The target is a two-component response regulator from Rhodobacterales, or possibly one domain of it. The site is a mostly helical surface with adjoining loops, and the binder is an antibody Fv.

Target sequence: MARILIADDDPSYHQAFYAAVEVLGHEAVGVASSDKVVPALKEQRFDILFLDVLMPGGGAISTIHAVRAVDADLPIVIITGNAAVFDSPIVSEGLRMAQARVPKTAGLDDLRRVIDDLLA

Starting design: VH: QVQLVQSGAEVKKPGASVKVSCKASGYTFTDIPINWVRQAPGQGLEWMGWIALPDGETNYAQKVQGRVTMTADTSTSTAYMDLRSLRSDDTAVYYCARAVYDEDFYGVFVWGQGTTVTVSS VL: DIVMTQTPLSLSVTPGQPASISCKSSQSLLISDYMTELYWYLQKPGQPPQLLIYKVSNRASGVPDRFSGSGSGTDFTLKISRVEAEDVGIYYCMQAYQYPYTFGQGTKVEIK

Here is the predicted structure of the unmutated complex.
């Protein structure tokens, strides 16, 4: 059982994500903005961070850097509803410290594989 | 705050090699690639490539492919650019640069102070 | 490689007057509706380049509002509404749409 932090501004996605990871035998906690990520990591231990790269107000790349300042090893998975953003070299450079990229449309089997690989 | 400090000026003969260093501070060195950009006297800026860590992945501009090697030493937070078989048209100021990301999703390059390399016979 | 063409290559401007610099790319720099990979840098004498404008029209932190960028697709413009002595230097456009990153030839701005 892993404890997973999800940062995404969409409450409906939070509920879908909680349900999916529960089926996989894990638990999840959500925050709605990037600036809540590091405080949540300081308050509780987490095994994986899922981070939406296209939240209103931005800050995803800055958040990855802030997380690495407090936890060099925490696996980070980037989630997105718009994969075209990864065609930008500057965006891709900023996301190099993330361990995986997953579309928001990913099915249960894809989530299982990503989570299992990161926990190995 | 992020800082990039480069090695001092170099004078070389054609055919020699030069190795420029770029020491990073104010961030986790392995997080973002170090880019190298040069500027010949009175000319514009030319991107040469980058190195990413920890795996040492590189991406070189085609114009310098085969003559350049970019490396890094994580224990000293220092990136290196080694340019071989120097020619007079390699005379330039060489900059290292890396992106810094603010509240916005998009990067802003922070540049080293530059290293002047003069290639003369 | 994407060719970036700046015009003019040199400007001599009376203090307080406007200046305008054109940058044209050999192909579109548009990735998404809000993501066009066009940047403007100023290189002051003896200094490395510094960012003025990112993603066509967004001023970098600390850049005065007399600087503005506009354009779309392949045609971009940097405007300075009132040129001041501190604005002297060489202005470069840069594309970050694909590797290799490429720069315009530069536009030297001087006070006359």
């Amino acid at each position: 059982m892993a404890r997973i932090l999800i940062a995404d501004d969409d409450p409906s996605y939070h509920q879908a994500f909680y349900a999916a990871v529960e089926v996989l035998g894990h638990e999840a906690v959500g925050v709605a903005s990037s600036d809540k990520v590091v405080p949540a990591l300081k308050e509780q231990r987490f095994d994986i961070l899922f981070l939406d790269v296209l939240m209103p107000g931005g800050g995803a790349i800055s958040t990855i850097h802030a997380v690495r300042a407090v936890d060099a090893d925490l696996p980070i998975v980037i989630i997105t509803g718009n994969a075209a953003v990864f065609d930008s070299p500057i965006v891709s450079e900023g996301l190099r410290m993330a361990q995986a990229r997953v579309p928001k449309t990913a099915g249960l089997d894809d989530l299982r594989r990503v989570i299992d690989d990161l926990l190995a | 705050q992020v800082q990039l400090v480069q090695s001092g000026a170099e004078v070389k003969k054609p055919g020699a090699s030069v190795k420029v260093s770029c020491k990073a501070s104010g961030y986790t060195f392995t997080d973002i690639p170090i880019n190298w950009v040069r500027q010949a006297p009175g000319q514009g800026l030319e991107w040469m490539g980058w190195i990413a860590l920890p795996d040492g992945e590189t991406n070189y501009a085609q114009k310098v492919q085969g003559r350049v090697t970019m490396t890094a030493d994580t224990s000293t937070s220092t990136a290196y650019m080694d340019l071989r078989s120097l020619r007079s048209d390699d005379t330039a100021v060489y900059y290292c640069a890396r992106a810094v990301y603010d509240e916005d999703f998009y990067g802003v390059f922070v540049w080293g102070q530059g290293t002047t390399v003069t290639v003369s016979s | 490689d994407i060719v970036m063409t700046q015009t003019p290559l040199s400007l001599s401007v009376t203090p307080g007057q406007p200046a305008s610099i054109s940058c044209k790319s050999s192909q579109s720099l548009l990735i998404s509706d809000y993501m066009t990979e066009l940047y403007w840098y100023l290189q002051k004498p003896g200094q490395p380049p510094q960012l003025l404008i990112y993603k066509v029209s967004n001023r970098a932190s600390g850049v005065p509002d007399r600087f503005s960028g506009s354009g779309s697709g392949t045609d971009f413009t940097l405007k300075i509404s009132r040129v001041e002595a501190e604005d002297v230097g060489i202005y470069y456009c840069m594309q970050a749409y694909q590797y290799p990153y490429t720069f315009g030839q530069g536009t030297k701005v001087e006070i006359k």

Numbering runs sequentially along each chain. All structures and outcomes here are computed predictions, and none has been measured.

## Light-chain position 99

What does light-chain Tyr99Phe do in CDR-L3? Predicted affinity is lower, so the start remains the working design. The tyrosine rests against target Pro89 and hydrogen-bonds to target Glu93. Phenylalanine lacks the hydroxyl for that bond, a plausible cause, though this candidate yields no reliable pose to check.

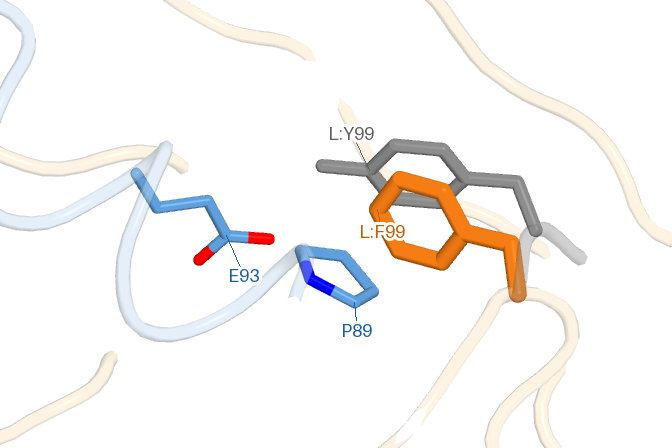
Light-chain Tyr99Phe, with the old side chain in gray, the new one in orange, and target Pro89 and Glu93 in blue. In every panel, a dashed line is a polar contact in that particular model; the text counts only contacts that most of the models share.

## Heavy-chain position 54

How does heavy-chain Pro54Asn fare in CDR-H2? It gives far higher predicted affinity and enters the working design. Proline has no consistent target contact, and asparagine only grazes target Arg96. So light a touch hardly explains the gain, although replacing a rigid proline may let the loop settle better around the arginine.

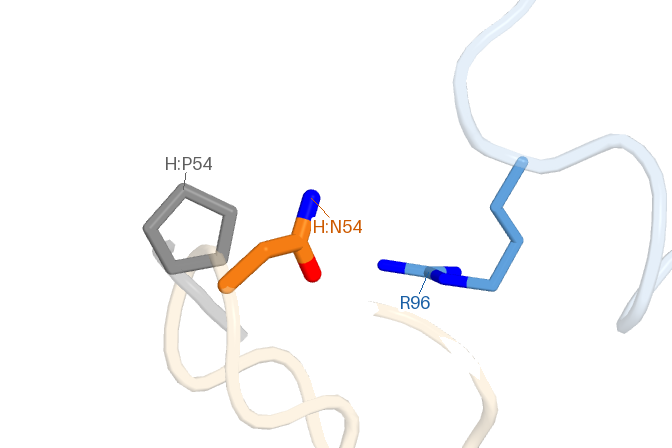
Heavy-chain Pro54Asn beside target Arg96, with the old binder laid onto the new pose.

## Heavy-chain position 101

What follows from heavy-chain Tyr101Val in CDR-H3? Predicted affinity is far lower, and tyrosine stays. It lies against target Ile61, Ile90 and Gly94 and hydrogen-bonds to the backbone of the last two. Valine meets target Ser62 and His65 instead, apparently lacking both the reach and the polar tip that this spot suits.

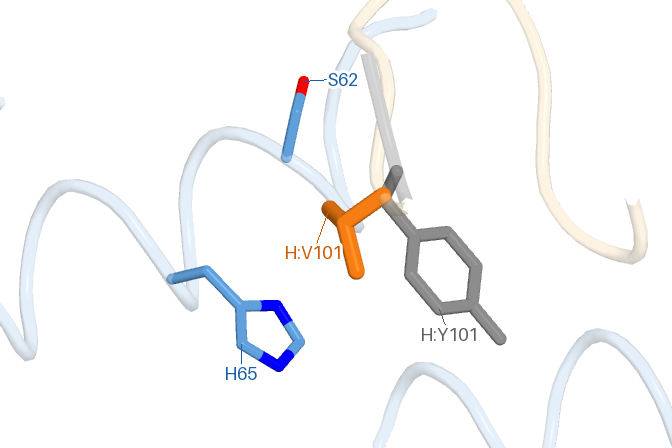
Heavy-chain Tyr101Val near target Ser62 and His65, with the old binder laid onto the new pose.

## Heavy-chain positions 31 and 101

Where does heavy-chain Asp31Tyr + Tyr101Met land? This candidate has lower predicted affinity and is set aside. In CDR-H1, the new tyrosine keeps aspartate's contact with target Met97, adding target His65 and a backbone hydrogen bond with target Arg96. Methionine touches target Ile61, Ser62 and His65 but gives up the bonds to target Ile90 and Gly94. That loss echoes the valine candidate, though the two edits cannot be separated here.

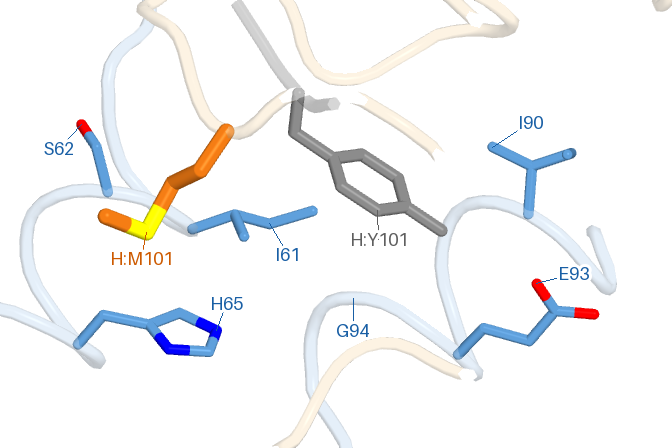
Heavy-chain Tyr101Met among target Ile61, Ser62, His65, Ile90, Glu93 and Gly94.

## Heavy-chain 31 and light-chain 99

What happens with two added positive charges, heavy-chain Asp31Arg + light-chain Tyr99Lys? The result is far lower predicted affinity, and neither is kept. Beforehand, the aspartate touches target Met97, while the tyrosine engages target Pro89 and Glu93. No dependable pose emerges afterward, so losing the tyrosine's contacts and placing arginine near target Arg96 are only possible causes.

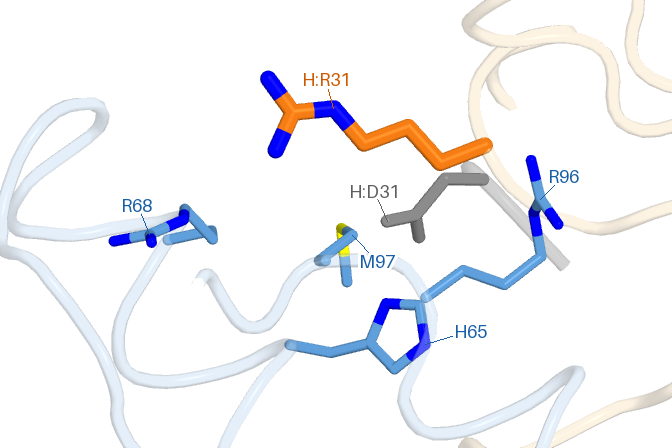
Heavy-chain Asp31Arg with target His65, Arg68, Arg96 and Met97.

## Heavy-chain 29 and light-chain 34

How does the design respond to heavy-chain Phe29Ser + light-chain Tyr34Asp? Predicted affinity is higher, and both edits carry forward. Serine in CDR-H1 meets target His65, whereas phenylalanine has no regular partner. Aspartate in CDR-L1 gives up tyrosine's contact with target Leu54.

Nearby, heavy-chain Asp31 now touches and hydrogen-bonds to target His65, and light-chain Ser32 bonds to target Asn82. The benefit may come from these loops resettling, but neither edit can be credited alone.

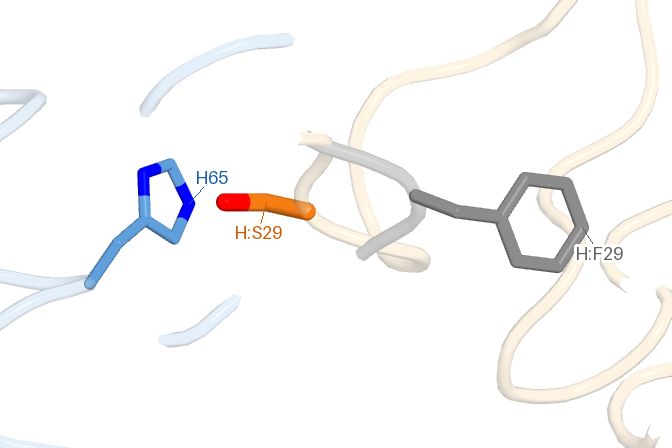
Heavy-chain Phe29Ser beside target His65.

## Heavy-chain position 55

What is the effect of heavy-chain Asp55Tyr in CDR-H2? Predicted affinity comes out far lower, so aspartate remains. Its salt bridge with target Arg96 disappears, and tyrosine finds no lasting contact. The pose also shifts, separating heavy-chain Asp31 from target His65 and breaking a hydrogen bond between heavy-chain Asn54 and target Arg96. The charge pair probably helps hold the binder in place.

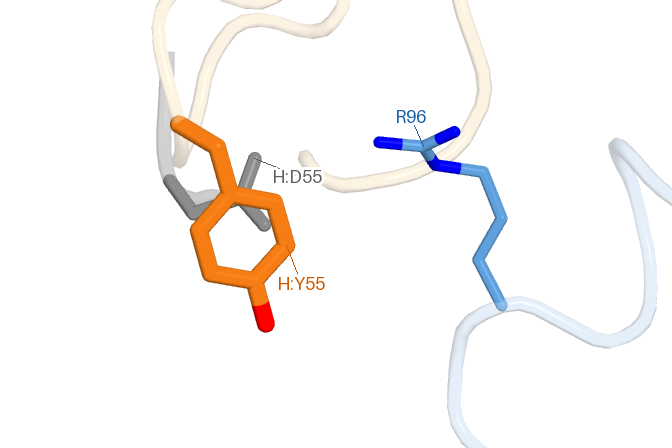
Heavy-chain Asp55Tyr with target Arg96.

## Heavy-chain positions 32 and 55

And the conservative pair, heavy-chain Ile32Leu + Asp55Glu? Lower predicted affinity leaves the working design as it is. Glutamate preserves the salt bridge with target Arg96. In CDR-H1, however, isoleucine's packing against target His65 gives way to leucine's faint contacts with target His65, Glu93 and Gly94. Heavy-chain Ser29 and Asp31 lose that histidine too. Side-chain shape or length seems to matter at one or both positions.

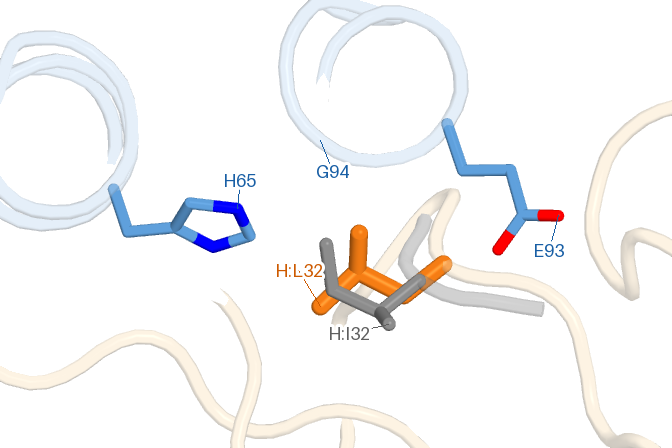
Heavy-chain Ile32Leu near target His65, Glu93 and Gly94.

## Heavy-chain position 102

What does heavy-chain Asp102Leu bring to CDR-H3? It brings lower predicted affinity and is dropped. Aspartate just brushes target Gly59, while leucine makes no stable contact, and heavy-chain Asp31 stops packing against target His65. These small changes do not clearly explain the result.

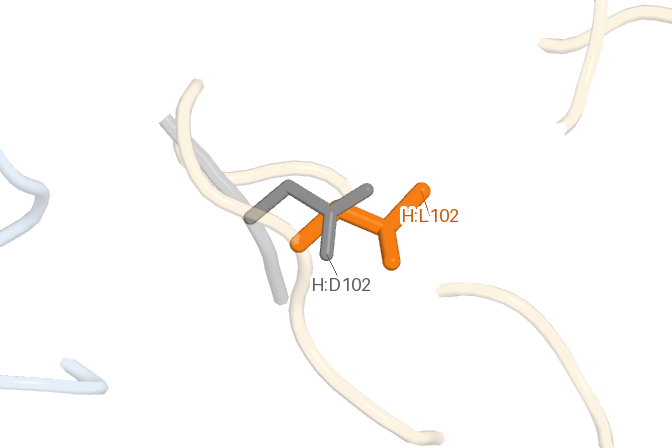
Heavy-chain Asp102Leu, with no target residue close enough to be drawn.

## Light-chain position 34

How does light-chain Asp34Phe compare? Predicted affinity is about the same, and the working design keeps aspartate. Phenylalanine settles against target Leu54 and Asn82, where aspartate has no steady partner. Added contact at this CDR-L1 position apparently need not improve a design.

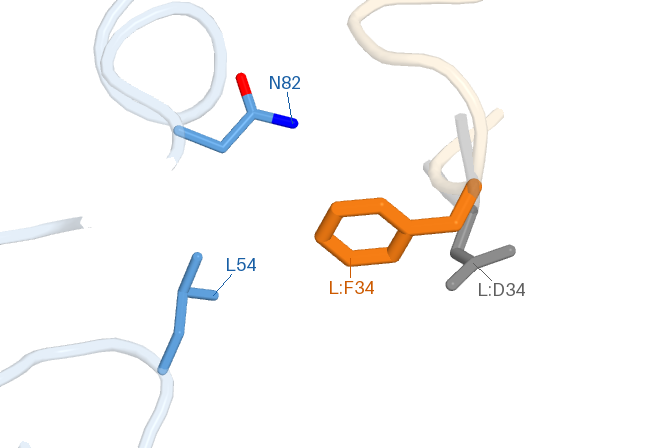
Light-chain Asp34Phe beside target Leu54 and Asn82.

## Heavy-chain 105 and light-chain 101

What comes of heavy-chain Phe105Gly + light-chain Tyr101Ile? Together they give higher predicted affinity and join the working design. In CDR-H3, phenylalanine lies against target Val53, Ile61 and Val91, whereas glycine only skims target Gly59 and Ser62. In CDR-L3, isoleucine retains target Pro89 but loses tyrosine's contact with target Ile90 and its hydrogen bond to target Glu93.

Heavy-chain Asn35 now bonds to that glutamate, and light-chain Ile31 gains a backbone hydrogen bond with target Asn82. Heavy-chain Ser29 and Asp31 leave target His65, with the aspartate now touching target Arg96. Removing bulk may allow a better overall fit, though each edit's share is unknown.

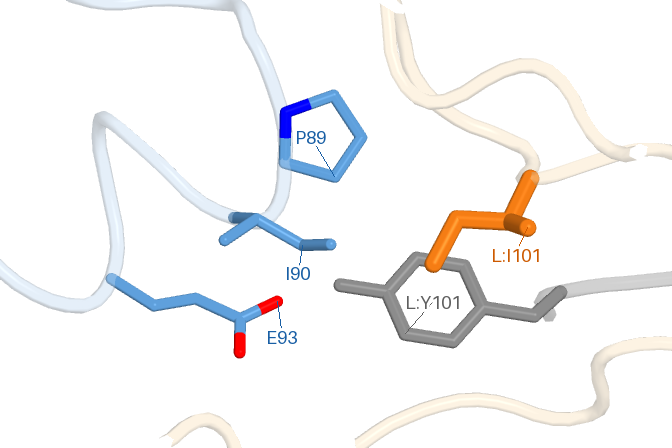
Light-chain Tyr101Ile with target Pro89, Ile90 and Glu93.

## Heavy-chain positions 50 and 99

Which way does heavy-chain Trp50His + Ala99Arg move the design? Predicted affinity is far lower, and both edits are discarded. Tryptophan in CDR-H2 lightly touches target Glu93 and Arg96, while histidine holds no contact. In CDR-H3, alanine grazes target Ile90 and Glu93, while arginine forms a salt bridge with the latter.

The pose shifts, however. Despite some new contacts, heavy-chain Pro33, Asn35 and Tyr101 lose their links to target Arg96, Glu93 and Ile61, respectively. Arginine may crowd the interface, or tryptophan may be needed to support it.

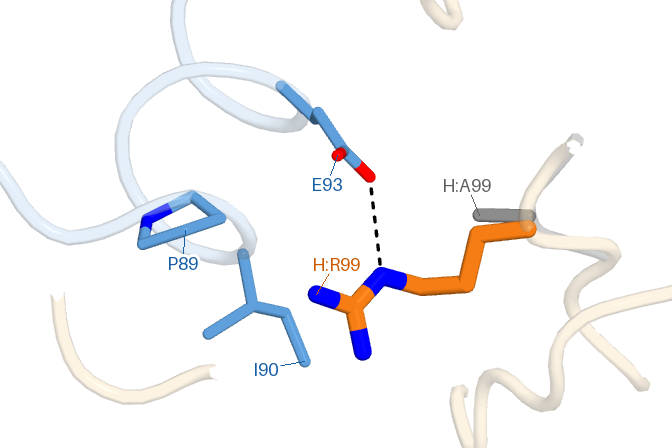
Heavy-chain Ala99Arg near target Pro89, Ile90 and Glu93, with the old binder laid onto the new pose.

## Heavy-chain 57 and light-chain 31

What about heavy-chain Glu57Tyr + light-chain Ile31Val? With far lower predicted affinity, this candidate is not kept. The CDR-H2 glutamate forms a salt bridge with target Arg96, and the CDR-L1 isoleucine has a backbone hydrogen bond with target Asn82. Valine could in principle keep such a bond, making the lost charge the likelier cause, but there is no trustworthy pose to support this.

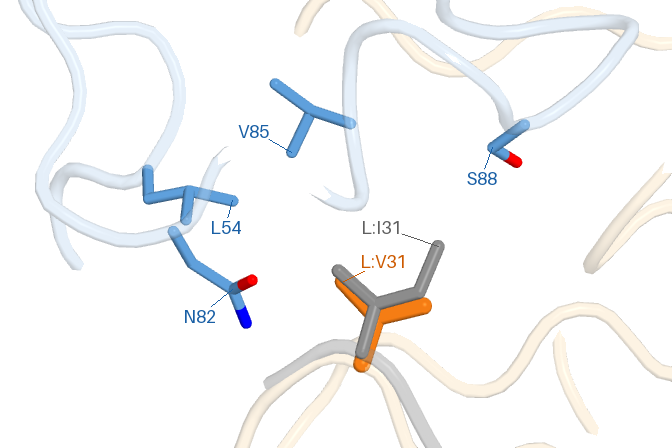
Light-chain Ile31Val with target Leu54, Asn82, Val85 and Ser88, the candidate laid onto the earlier design's pose.

## Light-chain positions 39 and 101

How does light-chain Tyr39Asn + Ile101Pro turn out? Predicted affinity is far lower, and the working design stands. Tyrosine in CDR-L1 presses against target Ile90 and isoleucine in CDR-L3 against target Pro89, but their replacements scarcely reach those partners. Light-chain Ala96 also loses target Pro89. Heavy-chain Asp31 trades target Arg96 for His65, and light-chain Ile31 meets target Val85, which seemingly cannot offset the thinner hydrophobic packing.

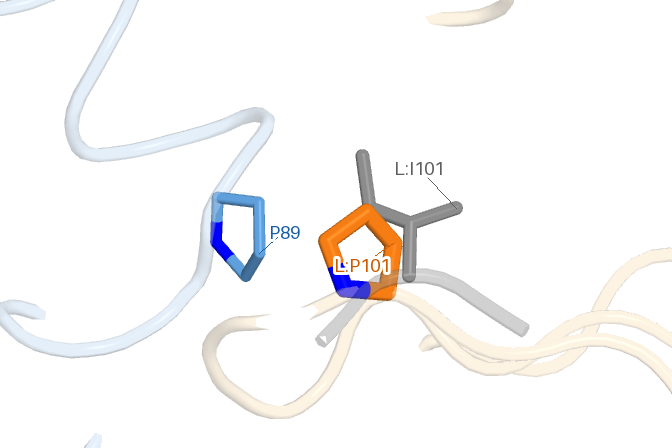
Light-chain Ile101Pro beside target Pro89.

## What the predictions favor

The best design carries heavy-chain Phe29Ser + Pro54Asn + Phe105Gly and light-chain Tyr34Asp + Tyr101Ile. Its predicted affinity is far higher than the start's, and its interface is modelled with confidence.

Final design: VH: QVQLVQSGAEVKKPGASVKVSCKASGYTSTDIPINWVRQAPGQGLEWMGWIALNDGETNYAQKVQGRVTMTADTSTSTAYMDLRSLRSDDTAVYYCARAVYDEDGYGVFVWGQGTTVTVSS VL: DIVMTQTPLSLSVTPGQPASISCKSSQSLLISDDMTELYWYLQKPGQPPQLLIYKVSNRASGVPDRFSGSGSGTDFTLKISRVEAEDVGIYYCMQAYQYPITFGQGTKVEIK

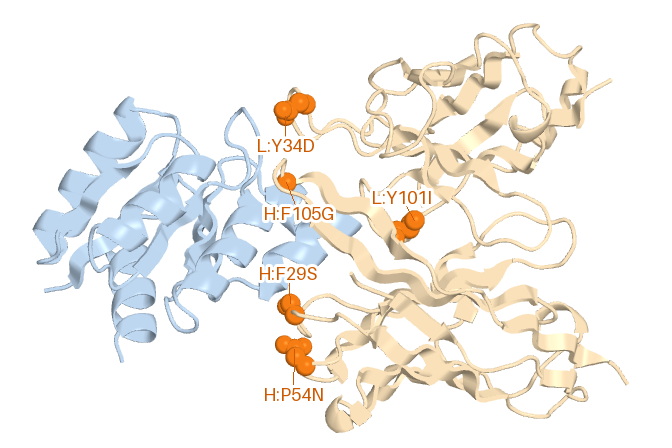
The whole final complex, with the target pale blue, the binder pale orange, and side chains that differ from the start as orange spheres.

Around target Arg96, the predictions favor acidic side chains at heavy-chain 55 and 57, with asparagine rather than proline at heavy-chain 54. They favor tyrosine at heavy-chain 101, which combines packing with hydrogen bonds to the backbone of target Ile90 and Gly94. Target Glu93 takes neutral hydrogen-bond donors, light-chain Tyr99 and heavy-chain Asn35. Target Pro89 and Ile90 suit a hydrophobic cover, supplied by light-chain Tyr39, Ala96 and Ile101 and heavy-chain Phe109.

Small residues are accommodated at heavy-chain 29 and 105, although each is tested only alongside another edit, and light-chain 34 accepts either aspartate or phenylalanine. The predictions argue against removing the acids around target Arg96, replacing heavy-chain Tyr101 or light-chain Tyr99, thinning the cover over target Pro89 and Ile90, or accepting a new salt bridge at the cost of the surrounding fit.